# Side-chain swaps in a minibinder against Cohaesibacter FliJ

The helical site on the flagellar protein FliJ from Cohaesibacter poses a problem of mixed chemistry. Leucine, methionine and alanine lie among charged and amide side chains, so a binder must cover nonpolar patches while accommodating their polar neighbors. All structures and effects on binding here came from computation, without any assay.

Target: MSQRLNRMRVLLKAQEQMQRNAQRAVDKASKELDYLRQKEMELLSLMSDGDPLLVNALMNSHVNQIRQVNQRKNDMQDALETLKSETRKQAVFMEAVKRMASVLEQEERSEAEKKNHQEIIEQTAYQSEGL

Starting binder, two helices joined by a loop: MRPESPSDDELDQLLEEFERVYRRAAAMSDSRPDDSPPPPDDHDGFTVVRAFVPLLIKFRRIARRLIRKLFS

Here is the predicted structure of the unmutated complex.
Amino acid sequence: MSQRLNRMRVLLKAQEQMQRNAQRAVDKASKELDYLRQKEMELLSLMSDGDPLLVNALMNSHVNQIRQVNQRKNDMQDALETLKSETRKQAVFMEAVKRMASVLEQEERSEAEKKNHQEIIEQTAYQSEGL
Amino acid sequence: MRPESPSDDELDQLLEEFERVYRRAAAMSDSRPDDSPPPPDDHDGFTVVRAFVPLLIKFRRIARRLIRKLFS
């Protein structure tokens, strides 16, 4: 097995694992975004459907909580969209790496067949010379 | 055939950096085997997700350099 092919296989394996890691990060971020959306809806429900005296007494606290949740939701949504974009770029790059690895595999197979044939020729010629 | 050149040492160094970035990304994506919803105070998950993007970019840059050296 050539050194080039072996190193390309290491790259391909790591690329595949990185793609899995990226997808897991996407899934985790999506779950956290869903949690933030649910929390925002709960806070808004407290503002509209809660006891008017309690809502009025806690107005500044509720507004601050909604602002913080909304900001974190937007930041997470932006991070998630960027992560999805980079994961897609990674998948495209991985396909290019797979094509290069296939080329190297074909080249190594062809070289191995050529070398084996040459060794048979040289062995035959050497035996004839030695006698 | 010529013995190992300085380019082989550079290739090995690039492979080591490649593995370090990969391990860091793997550690960041591995939160828990538990499927329960994340707790409300798990803000480190958000930080991990935001930090993951630069690792993907760096990983792809290093991989591109490695491929260029393998085919040069």
């Amino acid at each position: 097995m050539s050194q080039r092919l072996n190193r390309m296989r290491v790259l391909l394996k790591a690329q595949e694992q990185m793609q899995r890691n990226a997808q897991r990060a996407v899934d985790k971020a999506s779950k956290e975004l869903d949690y933030l959306r649910q929390k925002e809806m709960e806070l808004l429900s407290l503002m509209s459907d809660g006891d008017p005296l309690l809502v009025n007494a806690l107005m500044n606290s509720h507004v601050n909580q909604i602002r913080q949740v909304n900001q974190r939701k937007n930041d997470m949504q932006d991070a998630l969209e960027t992560l999805k974009s980079e994961t897609r770029k990674q998948a495209v790059f991985m396909e290019a790496v797979k094509r290069m690895a296939s080329v190297l595999e074909q080249e190594e197979r062809s070289e191995a067949e050529k070398k084996n044939h040459q060794e048979i020729i040289e062995q035959t010629a050497y035996q004839s010379e030695g006698l | 055939m010529r013995p190992e050149s300085p380019s082989d040492d550079e290739l090995d160094q690039l492979l080591e950096e490649f593995e370090r970035v990969y391990r860091r990304a793997a550690a960041m994506s591995d939160s828990r085997p538990d499927d329960s919803p994340p707790p409300p105070d798990d803000h480190d998950g958000f930080t991990v997700v935001r930090a993951f993007v630069p690792l993907l970019i760096k990983f792809r840059r290093i991989a591109r350099r490695l491929i260029r050296k393998l085919f040069s």

Each mutant carried swaps in the binder and was compared with the template, the best design up to that point.

## Contacts along the binder helices

The first mutant put asparagine in place of Ser31, Leu56 and Leu70, and came out far behind in the prediction. No reliable complex emerged. Leu56 had covered target Met18 and Ala22, and Leu70 had lain against target Arg4 and Arg7; short amides may have replaced that packing poorly.

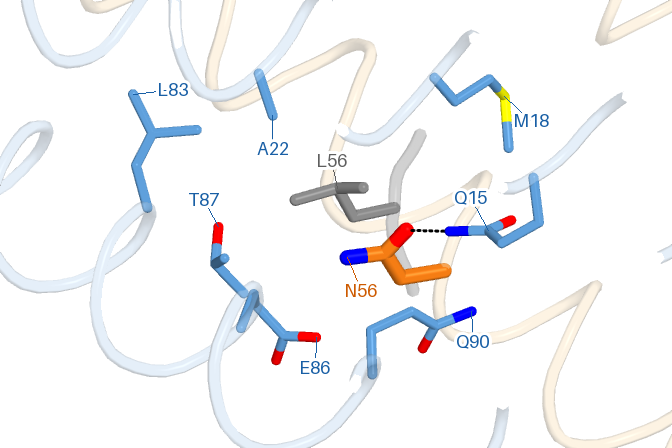
Asparagine (orange) in place of binder Leu56 (gray), with target residues including Met18, Ala22 and Glu86 in blue. Throughout, dashed lines are the polar contacts of just the one model drawn; the description keeps to bonds found in a majority of the models.

Valine in place of Ser29 and Leu66, with tyrosine in place of Phe71, gave a predicted gain and became the template. Ser29 had hydrogen-bonded to target Asn21; valine packed against Asn21, Arg24 and Ala25, plausibly a better use of this surface. Val66 still touched target Leu11, while Tyr71 retained target Met100 but lost Met8 and Leu104.

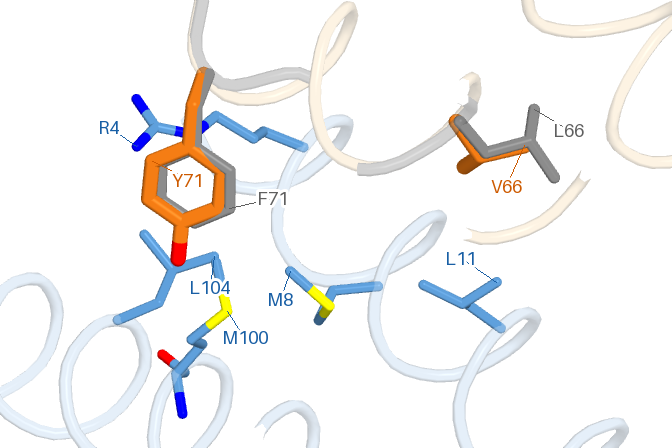
Tyrosine in place of binder Phe71 and valine in place of Leu66, near target Met8, Leu11 and Met100.

The calculation disfavored phenylalanine in place of Tyr22, glutamine in place of Asp41 and arginine in place of Ala63. Arg63 added hydrogen bonds to target Gln15 and Gln90, but binder Arg60 now lay near the like charge of target Lys89, and neighboring packing was lost. The long side chain may have crowded the interface.

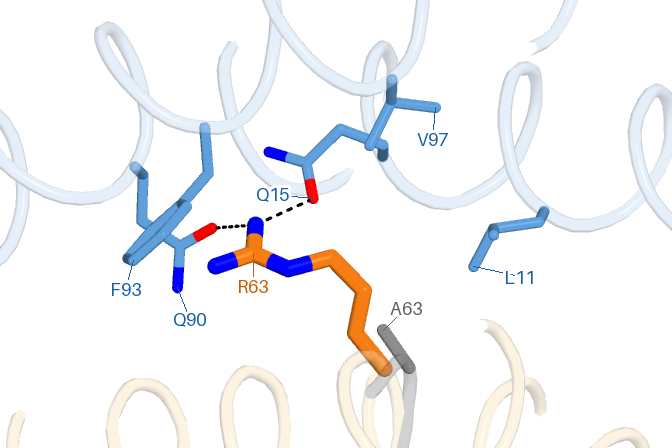
Arginine in place of binder Ala63, near target Gln15, Gln90 and Phe93.

A large predicted loss followed glutamate in place of Asp8 with isoleucine in place of Ala25 and Phe59. Glu8 preserved the salt bridge to target Arg7, but Ile25 lost target Met18. Where Phe59 had spanned target Ala14, Gln15, Met18 and Gln90, isoleucine reached only Met18, suggesting that the broad ring mattered.

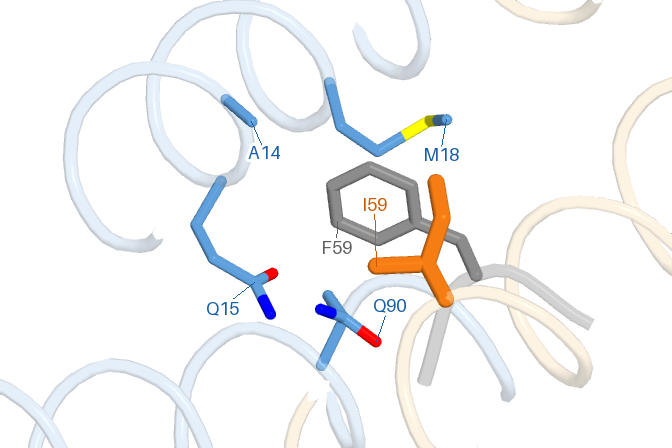
Isoleucine in place of binder Phe59, near target Ala14, Gln15 and Met18.

Isoleucine in place of Leu11, methionine in place of Tyr22 and glutamate in place of Leu70 were together expected to reduce affinity. Glu70 formed salt bridges with target Arg4 and Arg7 but gave up leucine's contact with Met8. Exposed ion pairs may not have repaid the packing lost here and elsewhere.

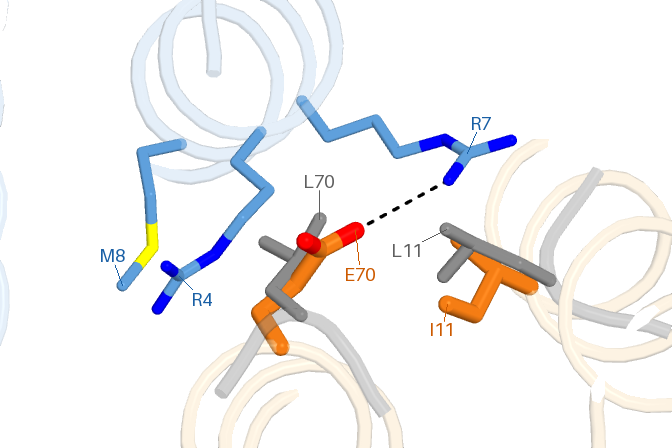
Glutamate in place of binder Leu70 and isoleucine in place of Leu11, near target Arg4, Arg7 and Met8.

## The loop and its flanking helices

Methionine in place of Arg32, tyrosine in place of Pro38 and valine in place of Phe46 came out ahead in the prediction and were carried forward. Both loop positions had lacked steady contacts. Met32 now lay against target Ala25, Lys28 and Ala29, and Tyr38 against target Tyr35, while binder Asp34 and Asp35 paired with target Lys28 and Lys31. Val46 kept target Asp75 and Met76 but lost Ala79, so the loop was the likelier source of the gain.

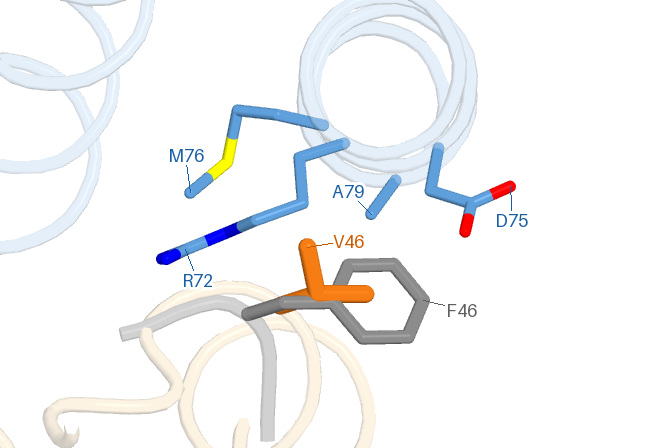
Valine in place of binder Phe46, near target Asp75, Met76 and Ala79.

The prediction was essentially unchanged by phenylalanine in place of Tyr38, threonine in place of Val49 and glycine in place of Arg60. Phe38 only grazed target Tyr35, Thr49 lost target Met76 and Leu83, and Gly60 abandoned the salt bridge to target Glu86. New contacts from binder Leu56 and Ile67 may have compensated.

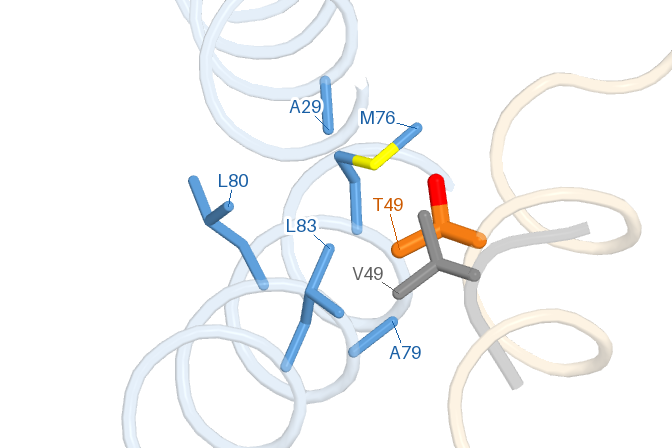
Threonine in place of binder Val49, near target Met76, Ala79 and Leu83.

Alanine in place of Leu11, glycine in place of Ala25 and serine in place of Asp41 were neutral in the calculation. The smaller residues at 11 and 25 withdrew from target Arg7 and Met18, which binder Asp8 and Phe52, respectively, then covered. Position 41 remained unengaged.

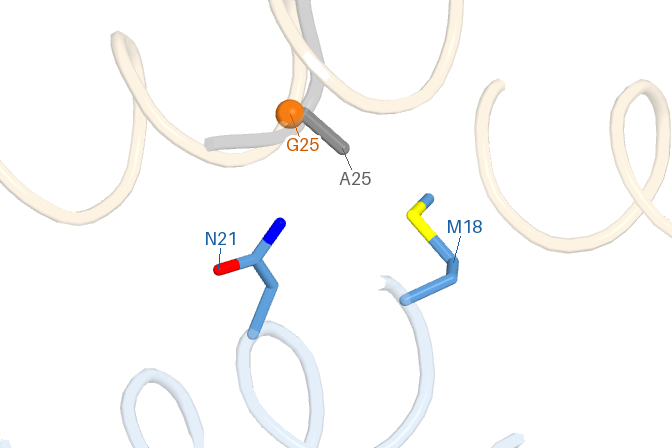
Glycine in place of binder Ala25, near target Met18 and Asn21.

## The helix faces and their edges

Phenylalanine in place of Tyr22 and Tyr71, with lysine in place of Arg50, left predicted affinity about level. Phe22 exchanged target Ala14 for Met18, Phe71 kept target Met8 and Met100, and position 50 stayed peripheral. Neither tyrosine hydroxyl appeared essential.

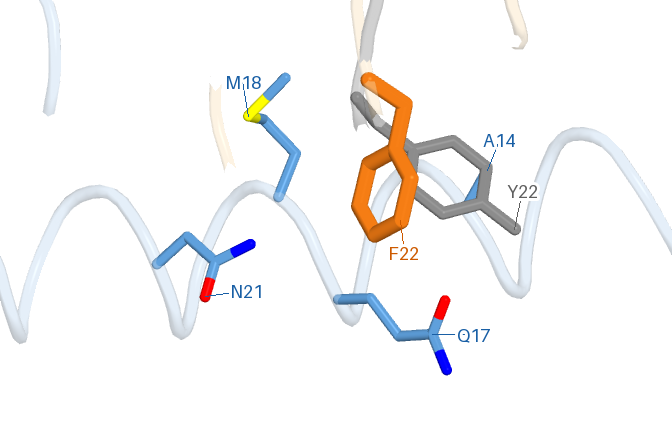
Phenylalanine in place of binder Tyr22, near target Ala14, Gln17 and Met18.

Isoleucine in place of Leu15 and Leu55, with phenylalanine in place of Arg50, fell behind in the prediction. Ile15 still met target Arg7, Ile55 still skimmed Met18, and Phe50 settled against Ala79. These contacts did not explain the loss.

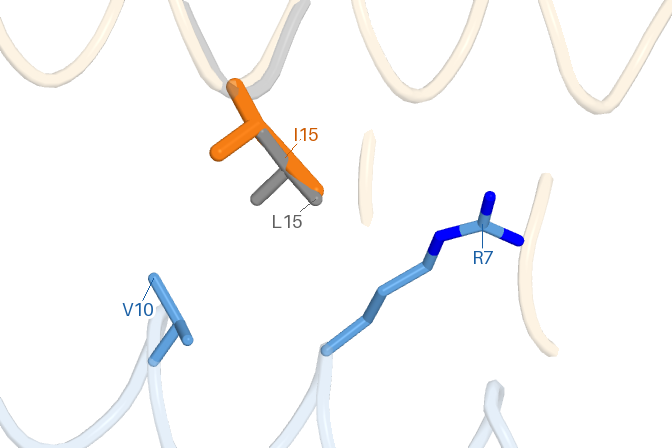
Isoleucine in place of binder Leu15, near target Arg7 and Val10.

Lysine in place of Val29 and Ile67, with isoleucine in place of Val49, was strongly disfavored by the calculation. The complex could not be modelled reliably. Val29 had packed beside target Arg24 and Lys28, where lysine would risk repulsion, and Ile67 against nonpolar target Leu11, Phe93 and Met100, where charge would be costly to bury. The effect of enlarging Val49 could not be separated.

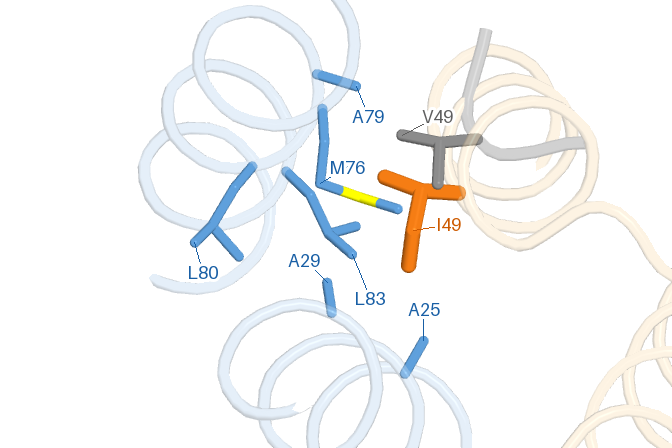
Isoleucine in place of binder Val49, near target Met76, Ala79 and Leu83.

Tyrosine in place of Leu11, tryptophan in place of Ala63 and glutamate in place of Arg64 produced a predicted loss. Ala63 had touched only target Phe93, whereas tryptophan also reached Met8, Leu11, Leu12, Gln15 and Val97. Yet binder Asp12 and Leu15 lost target Arg7. As with arginine at 63, bulk may have displaced neighboring contacts.

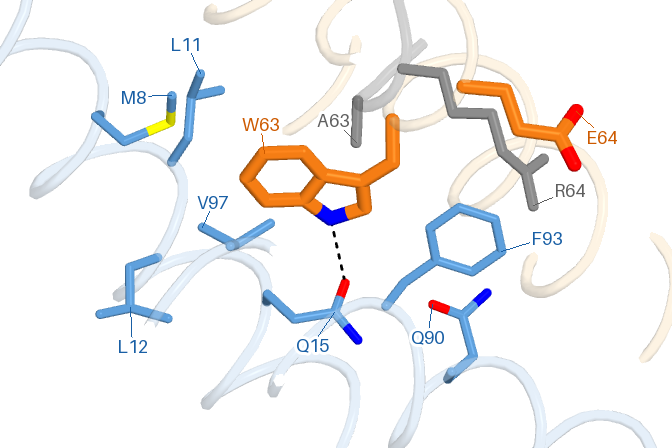
Tryptophan in place of binder Ala63 and glutamate in place of Arg64, near target Leu11, Gln15 and Phe93.

With isoleucine in place of Tyr38, glutamine in place of Leu56 and phenylalanine in place of Tyr71, the calculation showed no clear preference. Ile38 left target Tyr35, and Phe71 added target Leu104. Gln56 lost target Ala22 but kept Met18 and Glu86 and hydrogen-bonded to Thr87, so this position could accept an amide, perhaps given enough length.

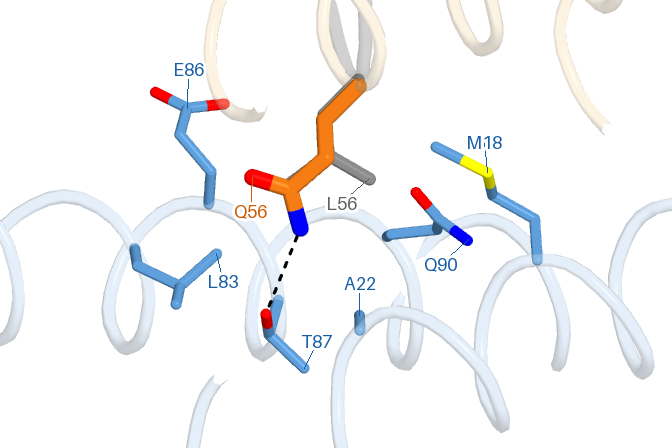
Glutamine in place of binder Leu56, near target Met18, Glu86 and Thr87.

Alanine in place of Leu11, isoleucine in place of Val46 and phenylalanine in place of Tyr71 also tied with the template in the prediction. Ala11 lost target Arg7, while Ile46 added target Ala79 and Phe71 again reached Leu104. These peripheral changes may have offset one another.

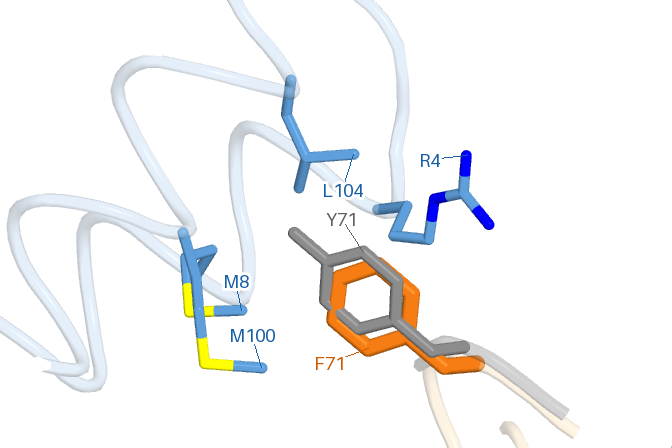
Phenylalanine in place of binder Tyr71, near target Met8, Met100 and Leu104.

## Around target Met18 and Asn21

Affinity was expected to fall with glutamate in place of Ala25, asparagine in place of Asp30 and tyrosine in place of Pro33. Glu25 set a charge against nonpolar target Met18, and Asn30 reduced a salt bridge with target Arg24 to a hydrogen bond. Either could have been costly, and Tyr33 made only glancing contacts.

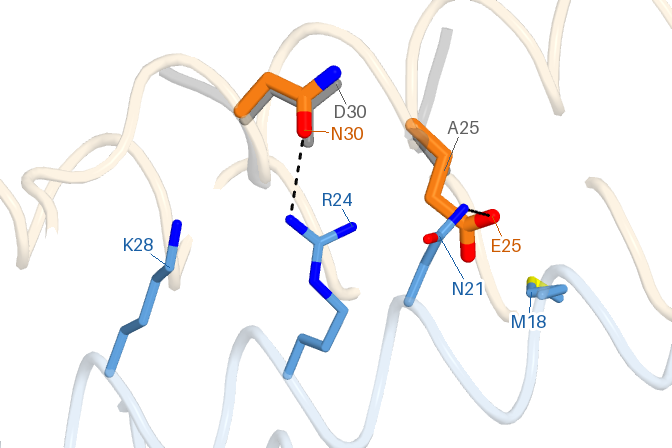
Glutamate in place of binder Ala25 and asparagine in place of Asp30, near target Met18 and Arg24.

The calculation favored valine in place of Tyr22 and Ile67 with serine in place of Arg60, and this mutant became the template. Val22 retained target Ala14 and Gln17 and added Met18 and a backbone hydrogen bond with Asn21. Ser60 relinquished the salt bridge to target Glu86, and Val67 kept target Phe93 and Met100 but lost Leu11. Smaller side chains may have let the helices seat more closely.

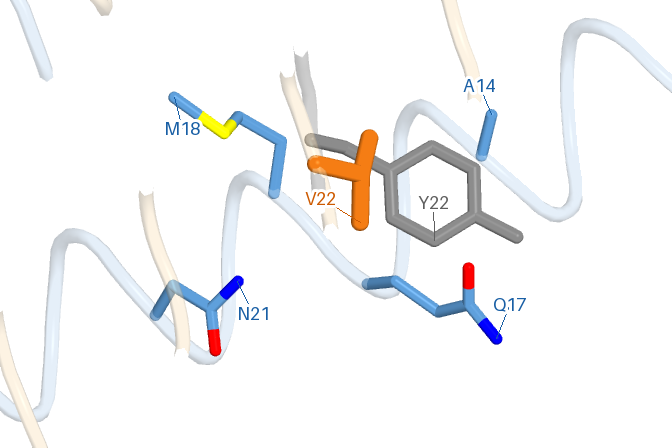
Valine in place of binder Tyr22, near target Ala14, Gln17, Met18 and Asn21.

## What the site favored

That last mutant was the best overall, far ahead of the starting binder in the prediction and with a confidently modelled interface.

Final binder: MRPESPSDDELDQLLEEFERVVRRAAAMVDSMPDDSPYPPDDHDGVTVVRAFVPLLIKFSRIARRVVRKLYS

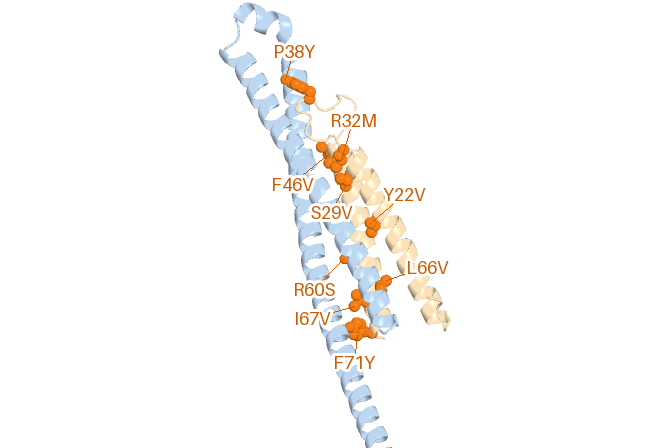
The final complex, with the target in pale blue, the binder in pale orange and side chains differing from the start as orange spheres.

Because swaps came in groups, individual preferences remained inferences. The predictions favored a largely nonpolar binder face: Phe18, Phe52, Leu56 and Phe59 along target Leu11 to Ala22, Val49 and Val53 against target Leu83, and Val67 and Leu70 toward target Met100 and Met8. They favored compact side chains at binder positions 22, 25, 29 and 63, methionine at 32, and aspartates facing target Arg7, Arg24, Lys28 and Lys31. Long side chains at binder positions 11 and 60 appeared dispensable, and either tyrosine or phenylalanine served at 71.

The predictions argued against bulk at binder positions 25 and 63, lysine at 29 or 67, loss of the ring at 59, and polar replacements at 70, even when such swaps added contacts.